# Exploring a minibinder for UPF0102 protein Daro_0503

The target is the bacterial UPF0102 protein Daro_0503.

Target sequence: MQVKANDTTTARGREAEDRAARHLERGGLRVVERNFRIRGGEIDLICRDGKGLVFVEVRQRSRSDFGGAGASITAGKRRRIVLAAQHYLLGKPDCDCRFDCVLIDGEQLEWIKHAFSADD

Starting binder sequence: DDEKFKRMLRRLKITAKPLIRYFEEEGNEEKVKELEEMKEEIEEYMKDKDPDSDENKEFIEKAREELMEYFDKYLVE

None of these binders has been made or tested, so every structure and binding effect is a prediction.

## 1. Design with R21F and D72E

Q: What do R21F, in the binder's first helix, and D72E, in its third, do to the starting design?

A: Computed binding goes up, making this the running best. Binder R21 lies against target R79, bringing like charges together; F21 keeps the contact without the charge, which plausibly relieves repulsion. Binder D72 grazes target H87, E72 has no lasting partner, and binder L19 now meets target L83. Neither substitution can be credited alone.

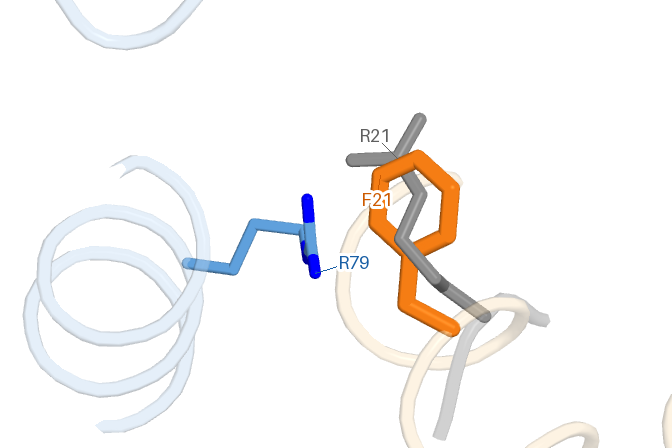
R21F beside target R79, with the old side chain gray, the new one orange and target residues blue. Dashes in these pictures mark polar contacts in a single prediction; the discussion ignores those that don't recur across predictions.

## 2. Design with E25Y and L75E

Q: How does the running best respond to E25Y in helix 1 and L75E in helix 3?

A: Predicted affinity falls sharply, and no reliable bound structure emerges. Binder E25 only brushes target R79, but binder L75 rests on target I38 and L83 and shares a backbone hydrogen bond with target R39. Burying a carboxylate against those hydrocarbon side chains is probably costly, though E25Y may contribute.

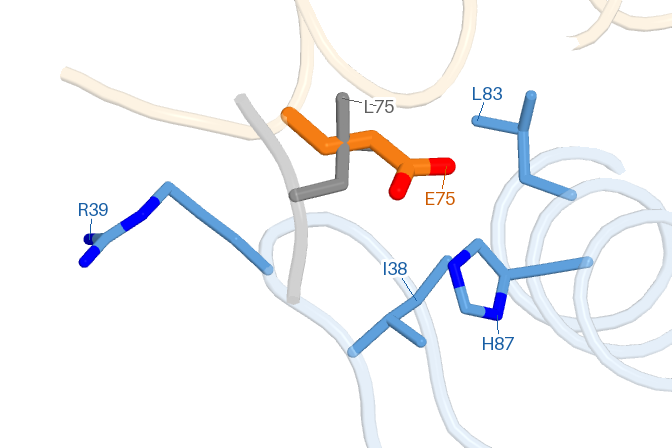
L75E with target I38, R39, L83 and H87.

## 3. Design with I14L

Q: What follows from I14L in helix 1?

A: It is predicted to improve binding and joins the running best. Both binder side chains touch target A118, so the contacts do not explain the gain. Leucine's greater preference for helices might.

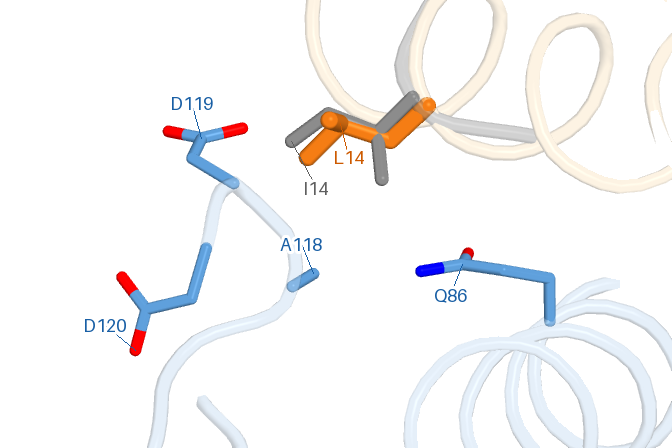
I14L with target Q86, A118, D119 and D120.

## 4. Design with R11I and Y22E

Q: What happens with R11I and Y22E, both in helix 1?

A: The pair is predicted to be severely damaging, leaving the binder's placement uncertain. In the running best, binder R11 touches target L89, forms a salt bridge with D94 and hydrogen bonds to the C95 backbone. Binder Y22 covers target R39, G40 and L83. Isoleucine cannot make those polar bonds and glutamate has no ring to pack, so either could matter.

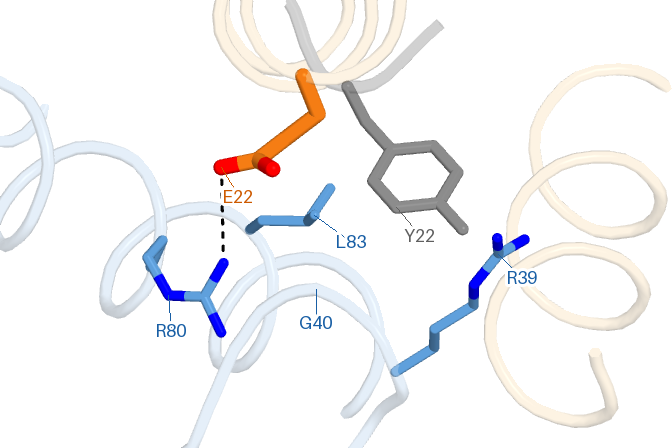
Y22E with target R39, G40, R80 and L83.

## 5. Design with P18A and K62G

Q: How do P18A in helix 1 and K62G in helix 3 fare?

A: Computed binding goes up greatly, and both enter the running best. Binder P18 touches target V82 and L83, while A18 keeps only L83. Binder position 62 makes no lasting contact either way, and binder E77 loses a salt bridge to target R39. The contacts do not explain the gain. Removing a proline may let helix 1 form more regularly, but that effect is not isolated.

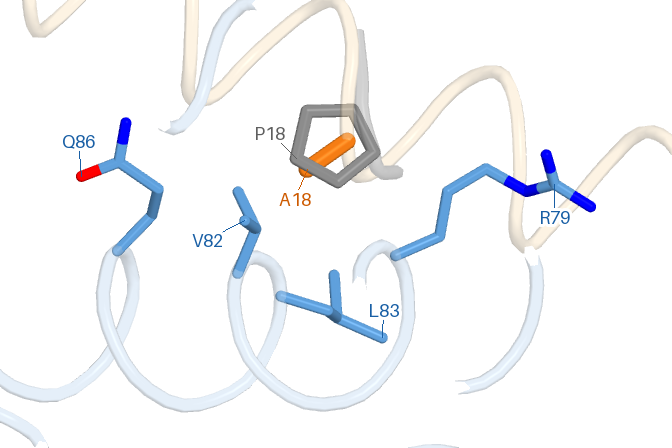
P18A with target R79, V82, L83 and Q86.

## 6. Design with R7Y and F71Q

Q: What comes of R7Y in helix 1 with F71Q in helix 3?

A: Predicted affinity falls steeply. Binder R7 forms salt bridges with target D94 and D96; Y7 instead lies against D94 and C95, hydrogen bonding to the latter's backbone. Binder F71 nestles among target I38, L83, H87 and L90, whereas Q71 retains only L90. Other contacts shift too, including loss of the bond from binder R11 to target C95. Lost charge pairing and poorer hydrophobic packing may both contribute.

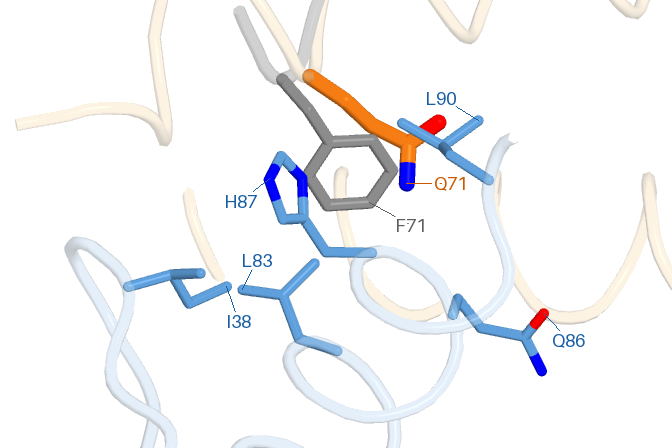
F71Q with target I38, L83, Q86, H87 and L90.

## 7. Design with F71R

Q: What does F71R do by itself?

A: It is computed to be highly unfavorable, with no dependable binding arrangement. The largely nonpolar patch of target I38, L83, H87 and L90 seems to suit the binder's phenyl ring far better than a charged group. This also fits the design containing F71Q.

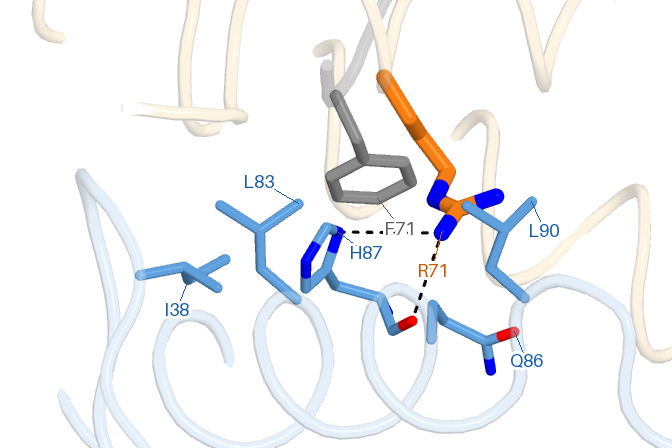
F71R with target I38, L83, Q86, H87 and L90.

## 8. Design with R11Q

Q: What is the effect of R11Q alone?

A: It is predicted to be tolerated, and the running best stays. Binder Q11 gives up arginine's contacts with target L89, D94 and C95 and hydrogen bonds to target Q86 instead. The salt bridge at this position appears dispensable.

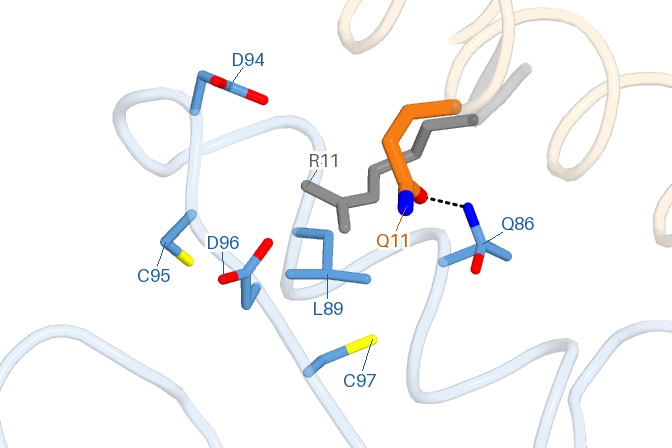
R11Q with target Q86, L89, D94, C95, D96 and C97.

## 9. Design with T15A and E65A

Q: Where do T15A in helix 1 and E65A in helix 3 lead?

A: Computed binding barely moves, so neither is kept. Binder T15 touches target Q86 and L90, and A15 only Q86. Binder position 65 has no stable partner before or after. Binder F71 gains target Q86 while binder L19 loses target L83, suggesting the interface adjusts around the smaller side chain.

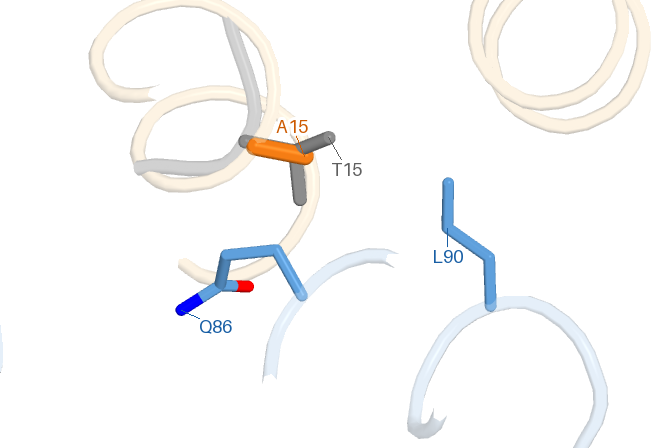
T15A with target Q86 and L90.

## 10. Design with M8Q and L75D

Q: What results from M8Q in helix 1 and L75D in helix 3?

A: Together they are predicted to impair binding. Binder M8 leans on target D94, which Q8 hardly reaches. Binder D75 loses leucine's packing on target I38 and L83 and the backbone bond to R39, which it only skims. As with L75E, an acid seems ill suited here, though both designs carry a second substitution.

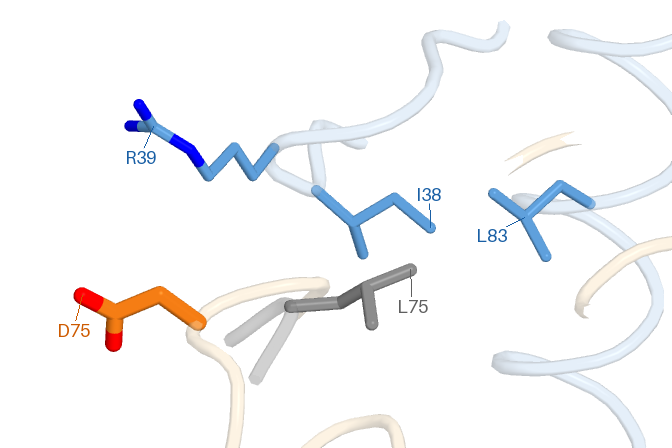
L75D with target I38, R39 and L83.

## 11. Design with L14Q and L67I

Q: How does binding respond to L14Q in helix 1 and L67I in helix 3?

A: Computed binding goes down markedly. Binder Q14 trades leucine's contact with target A118 for hydrogen bonds to target Q86 and D119. Binder position 67 grazes target L90 either way, and binder T15 loses L90. The new bonds may not repay the lost nonpolar contact, or isoleucine may disturb helix 3.

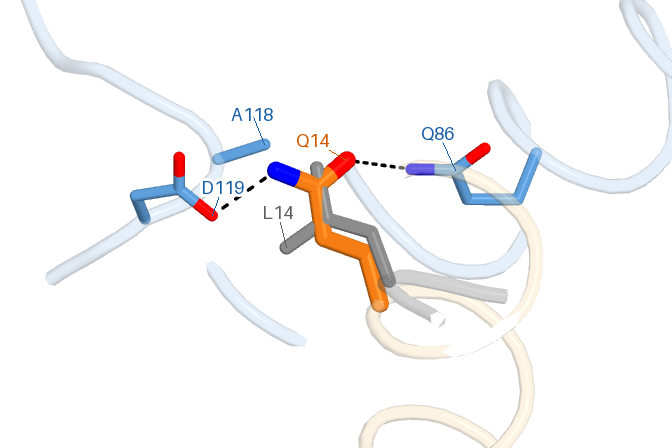
L14Q with target Q86, A118 and D119.

## 12. Design with F21N and E36K

Q: What about F21N in helix 1 with E36K in helix 2?

A: Predicted affinity holds about level, and the running best stands. Binder N21 still lies against target R79, while binder position 36 has no persistent contact with either charge. A ring seems unnecessary at 21, consistent with charge removal having helped in design 1.

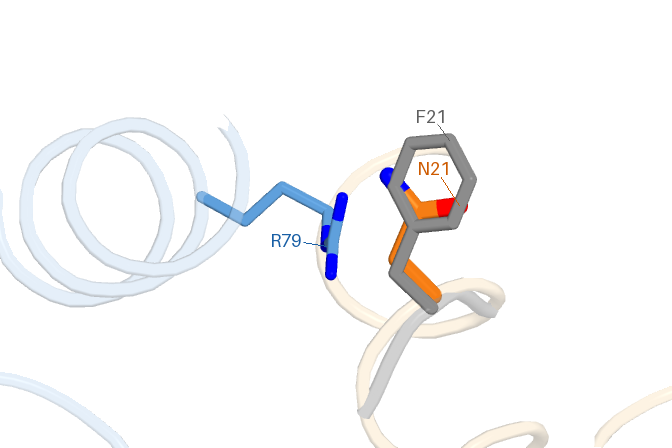
F21N beside target R79.

## 13. Design with R11M and Y22F

Q: What do R11M and Y22F do in helix 1?

A: They are predicted to be tolerated but are not adopted. Binder M11 exchanges arginine's contacts for packing on target L90 and a backbone hydrogen bond to target Q86. Binder F22 still covers target R39, G40 and L83, and binder E26 gains a salt bridge with R39. The ring at 22 apparently suffices without its hydroxyl. This points toward Y22E in design 4, although R11I is never tried alone.

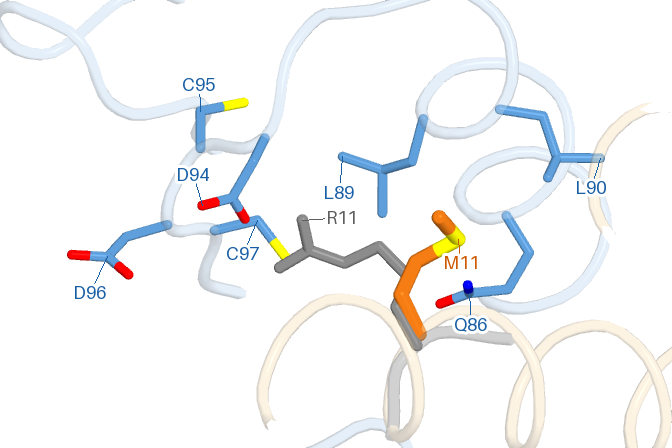
R11M with target Q86, L89, L90, D94, C95, D96 and C97.

## 14. Design with K13R and T15A

Q: How does T15A fare alongside K13R, also in helix 1?

A: Computed binding is essentially unchanged, as is the running best. Neither side chain at binder position 13 holds on to the target. Binder A15 again keeps target Q86 and loses L90, with the same shifts at binder F71 and L19, so threonine looks optional.

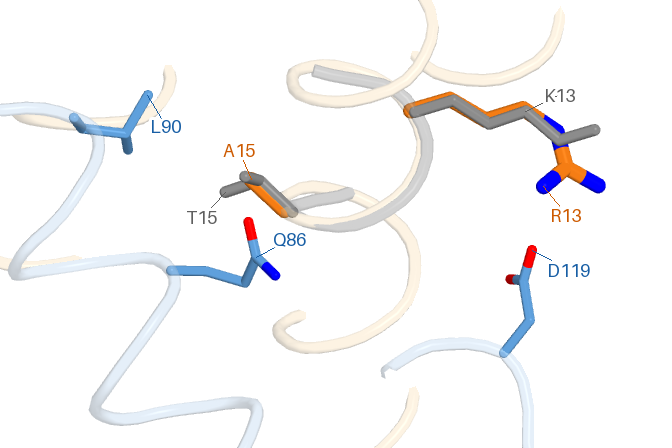
T15A and K13R with target Q86, L90 and D119.

## 15. Design with F21A and L67G

Q: What follows from F21A in helix 1 and L67G in helix 3?

A: Predicted affinity falls. Binder A21 scarcely reaches target R79, on which phenylalanine rests. Binder position 67 still only skims target L90, while binder T15 loses L90 and binder F71 gains target Q86. The cause could be lost packing at 21, glycine loosening helix 3, or both.

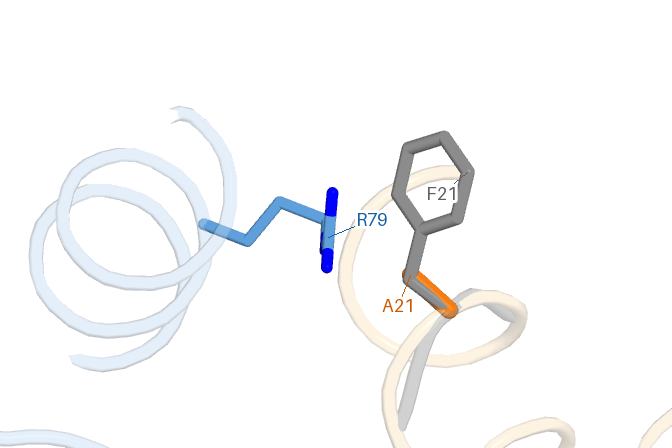
F21A beside target R79.

## 16. Design with K57E

Q: What does the charge reversal K57E do in helix 3?

A: It is predicted to be neutral and is not kept. Neither side chain at binder position 57 engages the target consistently, which probably explains why.

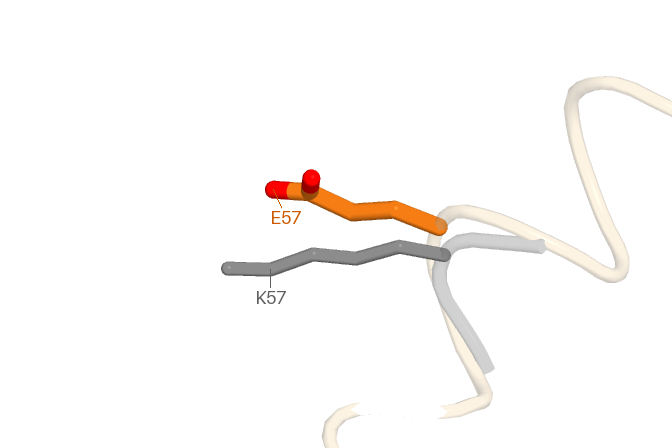
K57E, with no target residue close enough to be drawn.

## The overall best design

Design 5 is the best, carrying I14L, P18A, R21F, K62G and D72E. Its predicted binding is far better than the starting design's, and its interface is modelled with confidence.

Final binder sequence: DDEKFKRMLRRLKLTAKALIFYFEEEGNEEKVKELEEMKEEIEEYMKDKDPDSDENKEFIEGAREELMEYFEKYLVE

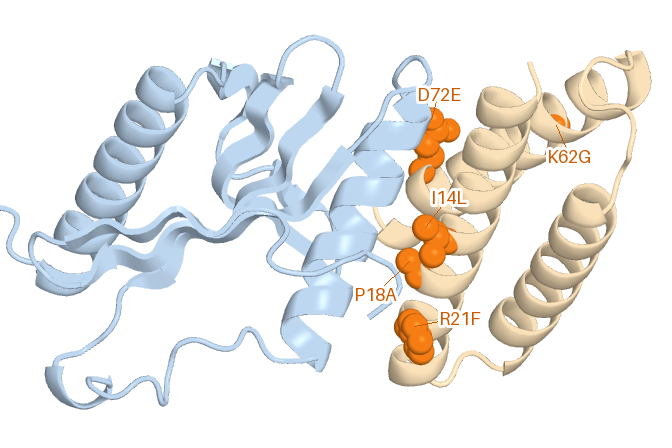
The final complex, with the target pale blue, the binder pale orange and side chains that differ from the start as orange spheres.

## What this target wants from a binder

The predictions favor nonpolar packing on target I38, L83, H87 and L90, supplied by binder F71 and L75, plus an aromatic ring at binder position 22 over target R39, G40 and L83. Along helix 1, they favor leucine at 14 against target A118, alanine over proline at 18, and an uncharged side chain at 21 long enough to reach target R79. Binder R7, paired with target D94 and D96, is worth keeping, while positions 11 and 15 allow some variation.

They argue against arginine or glutamine at binder position 71, acids at 22 or 75, and glutamine at 14. Of these preferences, only those for leucine over isoleucine at 14 and against arginine at 71 rest on single substitutions; the others are inferred from pairs.